# Minibinder mutations against a ubiquitin-like protease domain

The target is a ubiquitin-like protease family profile domain-containing protein from leotiomyceta.

Target sequence: MFDVRDAAPVYFDGIETGLTFLVVTREDMQSLKNDWLTDNVISFWEEYLEREFLVQYKSSNIVLLRPSMSFMILQTPNPHSLREALPDFSRTTHVFLPINDCRNVTEAEGGTHWSLLLISIVDGIAFHYDSLPPGNVWEAREVTQKFGALLNRPIRFIHLDDSPTQENGSDCGVFVCLSMRHLLLKRLLTANASEKISMSLGGKKVDARAGRKEIAKIINGFRKEGERRRSASLSPLGKKSRSPPRID

Starting binder, the first baseline: DKEEQILLLLFLLVKYQKYLRAARYYIKEKLSKKYSPEEVEEATNKELYKVFKKYAKKAIEYLNSRGVNISINEEEIKKVFKRFLAIFKRR

This is the structural model for those sequences.
């Protein structure tokens, strides 16, 4: 039996408060070069946005669902059966959901495309951003309908035709990450409560190559910080060493 | 409905997948010193299942404390594990 406390986290050991064991692998880093992003890279990006920015906004009620959570909602015929495992959305204002087109949970590497769904619970409306349309419109609409059923209210689905489009077949996950950051940090978190804010990304340019480099640089920054914390934790002058959280 | 119970258990375990991914990574790192690349995946999954089963049992206890009255045996936990592993490989 392995105990994760005996192993050093590679990429997130440097985040002490709310410790996470999100491990970024070599395969994940390779996907950032020129390939389709893995769901784990998108999950890292969401963790990064939460821990580096969203945590500072204590009054915000924005949820970043992980790709696997969005996928399970899509795959579950009756979404009410998931209620005991879902977050309590009673105070949630907005939910970001990465959408994948995978249809078969038993097939490895089953998906071919990523897109982004933003649900405004307060407005009863969902916005879909797809960099290679029509892409995941069906999947996004289905998730929107299941979310409406969970909330016992309809949610209007809008596919935004003016979203930035990718120029190759592999950048869709990068578009998801960069669009999510922009919508979260530049639209939702910086607005006055009384302002109406457009959720359109029309006119935005997305530099996917630069985005890949930025994401990789951020991951490597956390790796270096994790190494620094492990060295400081082992210092004779350090008063306490720190352990990974126990997994019960 | 048994399938609904299986999906709920799977969903709850997927919610905590980051801990299982971390465990898998460190198990695989350790076993890679002993096994070839072709063999290490299966060896890793055998060891990961032991950790997964502990999490599955705790998840079942949680759901039952909430009144779900879930009844999932060892064979069914193995099926949930196979579905869970497919999630690690989605792109």
């Amino acid at each position: 039996m392995f105990d994760v406390r005996d192993a050093a986290p590679v990429y997130f050991d440097g985040i002490e408060t709310g410790l996470t064991f999100l491990v970024v692998t070599r395969e994940d880093m390779q996907s950032l070069k020129n390939d389709w992003l893995t769901d784990n890279v998108i999950s890292f990006w969401e963790e990064y946005l939460e821990r580096e920015f969203l945590v500072q906004y204590k009054s915000s009620n924005i949820v970043l669902l992980r790709p696997s959570m969005s996928f399970m909602i899509l795959q579950t015929p009756n979404p009410h059966s998931l209620r005991e495992a879902l977050p309590d959305f009673s105070r949630t204002t907005h939910v970001f959901l990465p959408i994948n087109d995978c249809r078969n949970v038993t097939e490895a590497e089953g998906g071919t495309h990523w897109s982004l769904l933003l649900i405004s619970i307060v407005d009863g409306i969902a916005f879909h951003y797809d960099s290679l349309p029509p892409g995941n419109v069906w999947e996004a609409r289905e998730v929107t309908q299941k979310f409406g059923a969970l909330l016992n209210r309809p949610i209007r689905f809008i596919h935004l035709d003016d979203s930035p489009t990718q120029e190759n077949g592999s950048d869709c996950g990068v578009f998801v990450c960069l669009s999510m950051r922009h919508l979260l940090l530049k639209r939702l978190l910086t607005a006055n409560a009384s302002e109406k804010i457009s959720m359109s990304l029309g006119g935005k340019k997305v530099d996917a190559r630069a985005g890949r480099k930025e994401i990789a640089k951020i991951i490597n920054g956390f790796r270096k910080e994790g190494e620094r914390r492990r060295s400081a934790s082992l210092s004779p002058l350090g008063k306490k060493s720190r352990s990974p959280p126990r997994i019960d | 409905d048994k399938e609904e119970q299986i999906l709920l258990l799977l969903f709850l375990l997927v919610k905590y997948q980051k801990y299982l991914r971390a465990a898998r990574y460190y198990i695989k790192e350790k076993l890679s010193k002993k096994y070839s690349p072709e063999e290490v995946e299966e060896a890793t999954n055998k060891e990961l299942y032991k950790v997964f089963k502990k999490y599955a049992k705790k998840a079942i206890e949680y759901l039952n404390s909430r009144g779900v009255n879930i009844s999932i045996n060892e064979e069914e936990i193995k099926k949930v594990f196979k579905r869970f592993l497919a999630i690690f490989k989605r792109r």

All structures and binding outcomes here are computed, and none is measured in an experiment.

## Contacts along the binder's three helices

Binder I87, in helix 3, rests against target S68 and M72. Would I87R hurt the predicted grip?

Result: Yes, predicted binding weakens sharply, and the baseline stays. No reliable pose emerges. A long, charged arginine probably suits this largely nonpolar contact poorly.

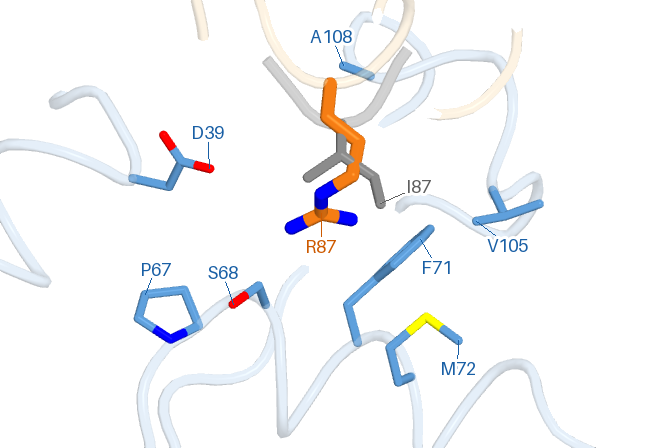
I87R near target S68, F71 and M72, with the old side chain gray, the new one orange and target residues blue. Each close-up shows one of several predicted models, with close polar atoms joined by dashes; some don't hold up in repeat predictions, and the text doesn't count them.

Binder A22, in helix 1, contacts target F21, while binder E47, in helix 2, has no lasting partner. Before ordering A22L with E47Y, should we expect binding to suffer?

Result: Yes, predicted binding suffers badly, and neither mutation is kept. The candidate has no trustworthy pose, so the blame cannot be assigned.

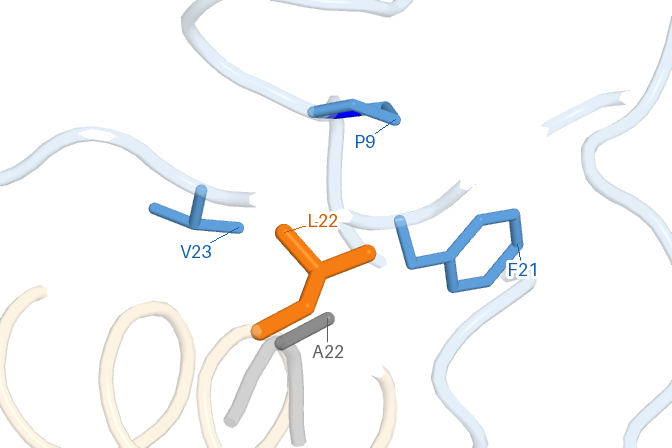
A22L, laid onto the earlier design's pose, near target P9, F21 and V23.

Binder L63, in helix 2, grazes target E84. How does L63E alter the modelled interaction?

Result: It is greatly diminished, and the mutation is dropped. With no dependable pose, we can only infer that glutamate repels E84 or disturbs the binder's own packing.

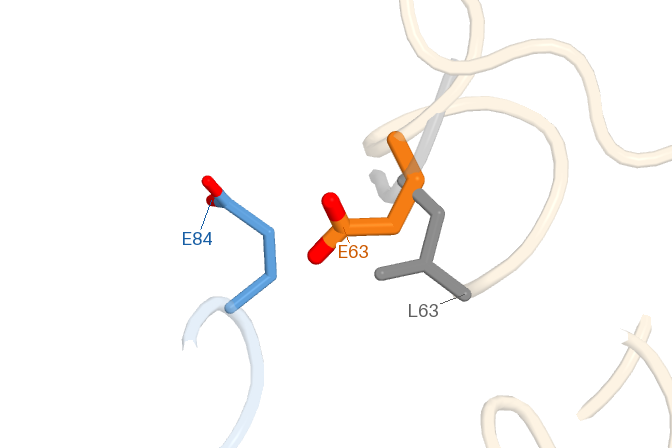
L63E, laid onto the earlier design's pose, near target E84.

Binder A22 lies against target F21, and binder R83, in helix 3, only brushes target V105. True or false: with A22L and R83W, predicted binding falls below the baseline?

Result: False, it is about the same, and the baseline stays. L22 reaches target P9, F21, V23 and P245, and W83 meets V105 and T106, while binder K18 loses target T20. Gains and costs may cancel.

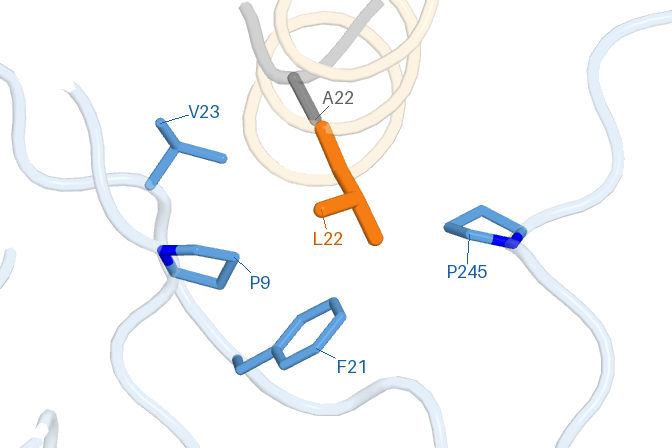
A22L near target P9, F21, V23 and P245.

Binder K50, in helix 2, makes no consistent target contact. Is K50Q predicted to make the binder stickier?

Result: No, predicted binding is essentially unchanged, so K50 remains. Glutamine finds no partner either, which suggests this charge matters little.

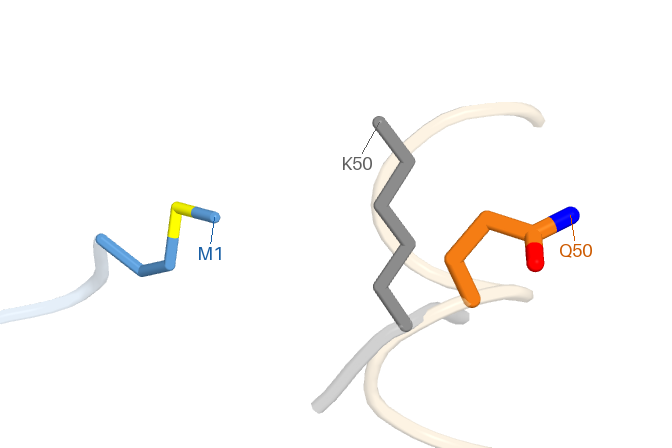
K50Q near target M1.

Binder Q5, in helix 1, has no regular partner, and binder R83 skims target V105. Is Q5E with R83W bad news for predicted binding?

Result: No, predicted binding rises, and this candidate becomes the baseline. E5 remains unpaired, while W83 settles against target V105 and T106. Its broad ring plausibly covers their methyl groups better than arginine does, but this pair cannot separate the two mutations' effects.

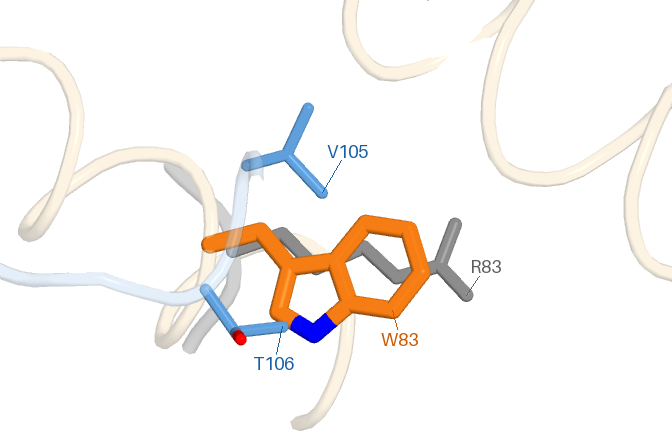
R83W near target V105 and T106.

## The middle of helix 1

Binder K15 hydrogen-bonds to the backbone of target A85. Would K15L loosen the modelled grip?

Result: Yes, predicted binding weakens, and K15 stays. Leucine contacts target M69, and binder K89 gains a backbone hydrogen bond to target D39. These apparently do not repay the lost bond, which a hydrocarbon side chain cannot make.

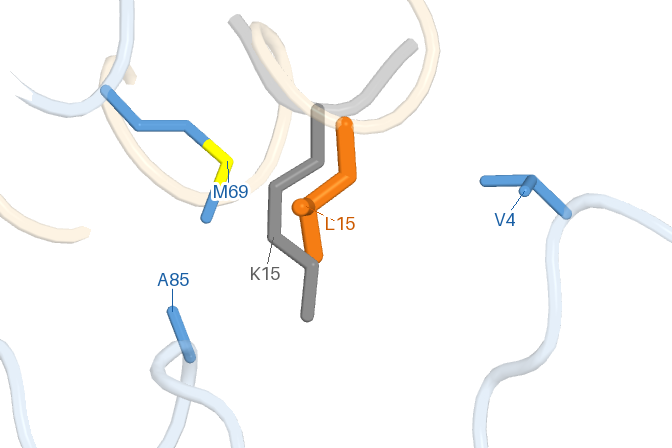
K15L near target V4, M69 and A85.

Binder K18 forms a salt bridge with target E47. Before K18E goes on the order sheet, is it predicted to hurt binding?

Result: Yes, predicted binding suffers, so K18 is retained. Glutamate lies against target L22, but the bridge is gone. Placing a negative charge near E47 probably adds to the cost.

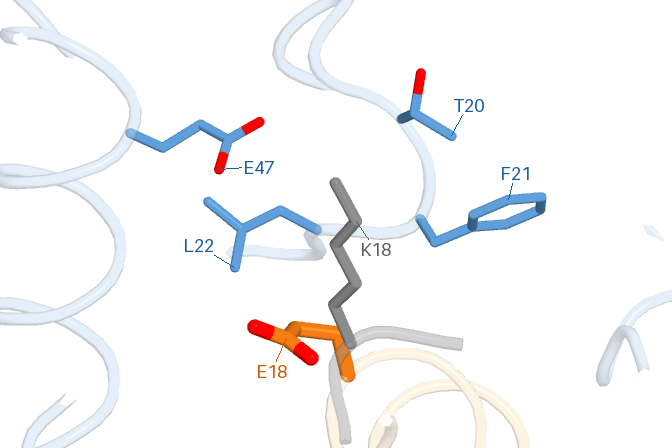
K18E near target T20, F21, L22 and E47.

Binder L12 sits against target A85. What does L12A do to the computed interaction?

Result: It leaves it about the same, and L12 is kept. Alanine hardly reaches A85, while binder K28 picks up target F2. In this pose, leucine's contact seems dispensable.

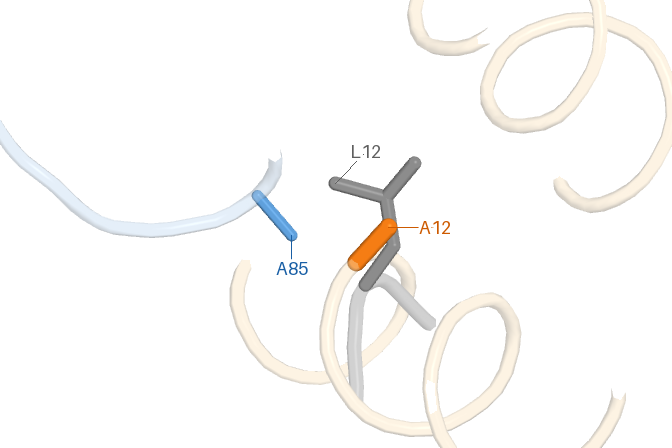
L12A near target A85.

## The C-terminal loop and the ends of helix 1

Binder R90, in the terminal loop, shares a backbone hydrogen bond with target D39. It also contacts D39, F71, C102, G110 and W114, and hydrogen-bonds to the backbones of N104 and E107. True or false: R90M lowers predicted binding?

Result: False, predicted binding improves, giving a new baseline. The pose shifts, and M90 keeps the D39 bond while nestling against target D39, P67, S68, F71, N100 and W114. Binder Y16 and K58 gain target F2, and binder R66 packs against target E84, though binder R91 stops packing against target W36. Flexible, uncharged methionine probably suits the aromatic-lined pocket better.

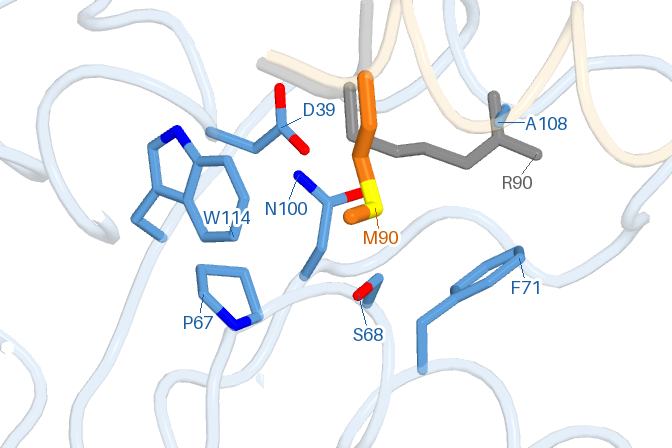
R90M near target D39, P67, F71, N100 and W114.

Binder E29, in helix 1, has no stable target contact. Is E29L expected to make the binder stickier?

Result: No, predicted binding holds about level, and the baseline stands. Leucine finds target V4, and binder A22 and Y25 gain contacts, but binder Y16 and Y19 lose some. The candidate seems to trade one patch of packing for another.

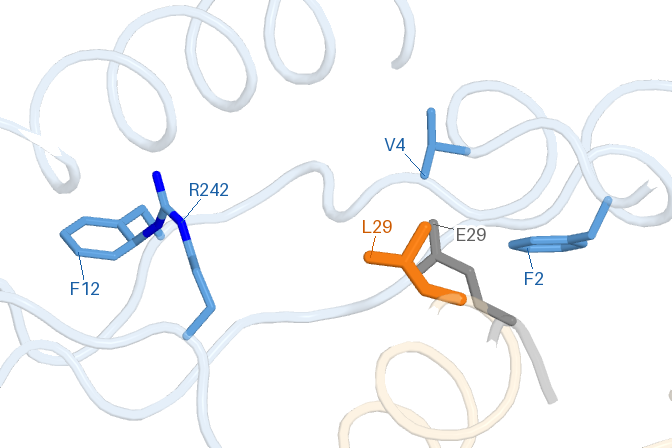
E29L near target F2, V4, F12 and R242.

Binder E4, early in helix 1, just reaches target N78. Does E4K spell trouble for predicted binding?

Result: No, predicted binding rises, and E4K joins the baseline. Lysine itself has no steady partner, but the pose moves. Binder E3 now hydrogen-bonds to target N78 and touches S81, and binder I6 meets target M72. Binder F11 leaves target M72 and L82, and binder Y16 leaves target F2. The benefit appears indirect, coming from how helix 1 is seated.

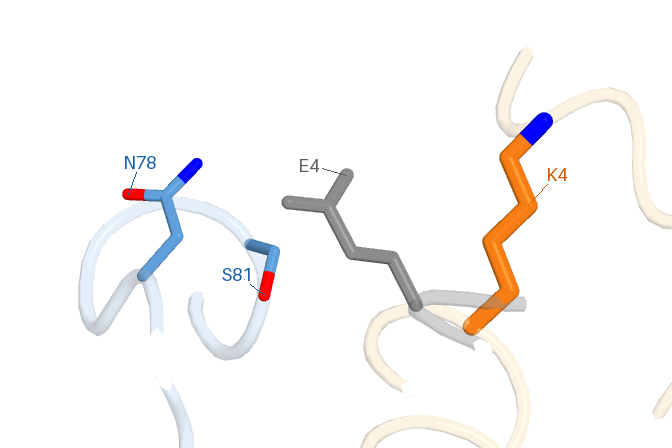
E4K near target N78 and S81.

Binder I6 lies against target M72, Q75 and T76, and binder M90 contacts target D39, P67, F71, N100 and W114. Would I6F with M90L hurt the predicted grip?

Result: Yes, predicted binding drops steeply, and both are discarded. F6 has no lasting contact, and L90 keeps the D39 backbone bond but exchanges P67 and N100 for C102. The pose shifts, returning binder F11 to target M69, M72 and L82 while binder E3 and L7 lose contacts. Either new side chain may be the wrong shape, and neither is tested alone.

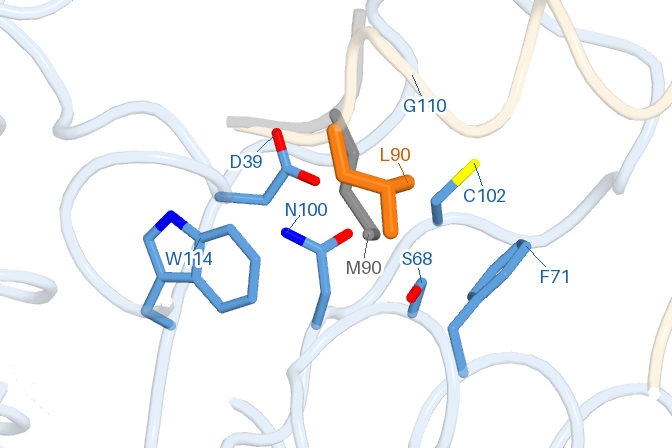
M90L near target D39, F71, N100, C102 and W114.

## Packing positions in helices 1 and 3

Binder A22 now only grazes target V23. Before ordering A22L alone, should we expect it to hurt binding?

Result: Yes, predicted binding suffers, so alanine stays. Leucine packs against V23, and binder K89 and R91 gain hydrogen bonds to the target's backbone. However, binder E3 loses target N78 and S81, and binder L13 loses target S68. The added bulk may unsettle helix 1, which would also fit the lack of gain in both earlier A22L candidates.

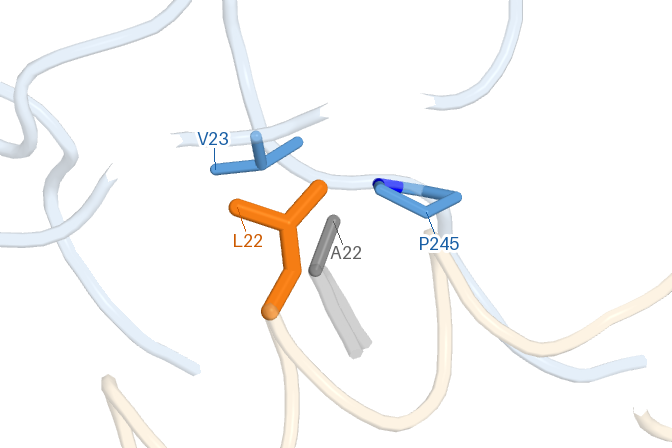
A22L near target V23 and P245.

In this baseline, binder L12 has no persistent target contact. How does L12A now alter the modelled interaction?

Result: It is strongly diminished, and L12 remains. Alanine brushes target A85 and the pose changes: binder L8 and F11 gain contacts, while binder E3 and I6 lose theirs. Direct contacts at position 12 do not explain this. Since the same mutation was neutral earlier, leucine may support this particular seating of the helix.

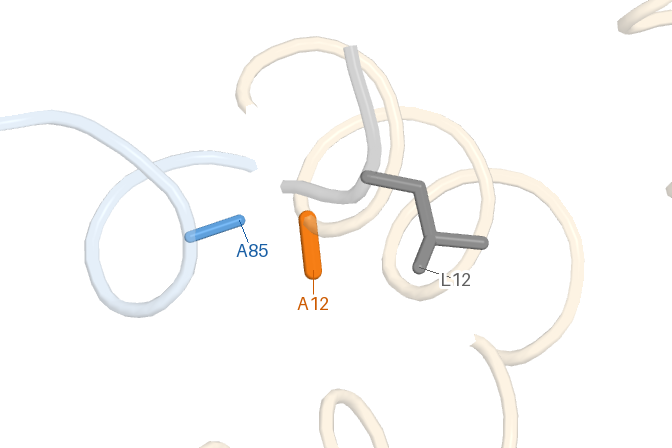
L12A near target A85, with the old binder laid onto the new pose.

Binder W83 covers target V105 and T106. True or false: the reversal W83R reduces predicted binding?

Result: True, and by a wide margin, so W83 stays. Arginine keeps V105 but loses T106. The pose shifts, again bringing in binder L8 and F11 at the expense of E3 and I6. This single mutation shows that tryptophan matters in this baseline, probably by steadying the whole pose.

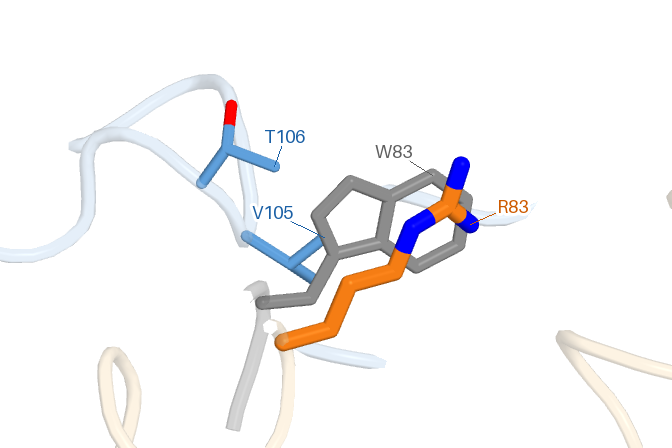
W83R near target V105 and T106.

## The whole interface

The best design carries E4K, Q5E, R83W and R90M. Its interface is modelled with confidence, and it is predicted to bind far better than the starting binder.

Final sequence: DKEKEILLLLFLLVKYQKYLRAARYYIKEKLSKKYSPEEVEEATNKELYKVFKKYAKKAIEYLNSRGVNISINEEEIKKVFKWFLAIFKMR

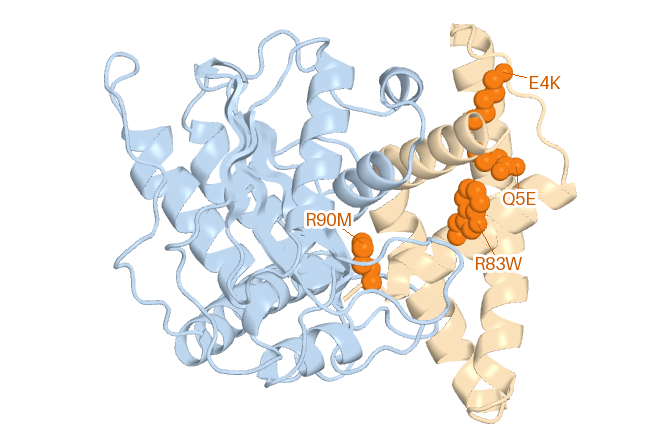
The final complex, with the target pale blue, the binder pale orange and side chains that differ from the start as orange spheres.

The predictions favor nonpolar side chains over the target's M69, M72, L82 and A85, supplied by binder I6, L7, L9, L10, F11, L13 and V14. They also favor tryptophan at binder position 83 against target V105 and T106, isoleucine at 87 against F71, and methionine at 90 beside F71 and W114.

Around that packing, the modelled interface uses complementary charges. Binder K18 pairs with target E47, R21 with D39, R66 with E84, and R91 with E27 and D35, though only K18 is tested by mutation. Binder E3 and Q17 hydrogen-bond to target N78 and S68, respectively. The predictions also prefer lysine at binder positions 4 and 15, alanine at 22 and, in the final pose, leucine at 12.

They disfavor arginine at binder positions 83, 87 and 90, glutamate at 18 and 63, and the combinations A22L with E47Y and I6F with M90L. Extra contacts alone do not ensure a predicted gain, and a mutation tolerated in one pose can be costly in another.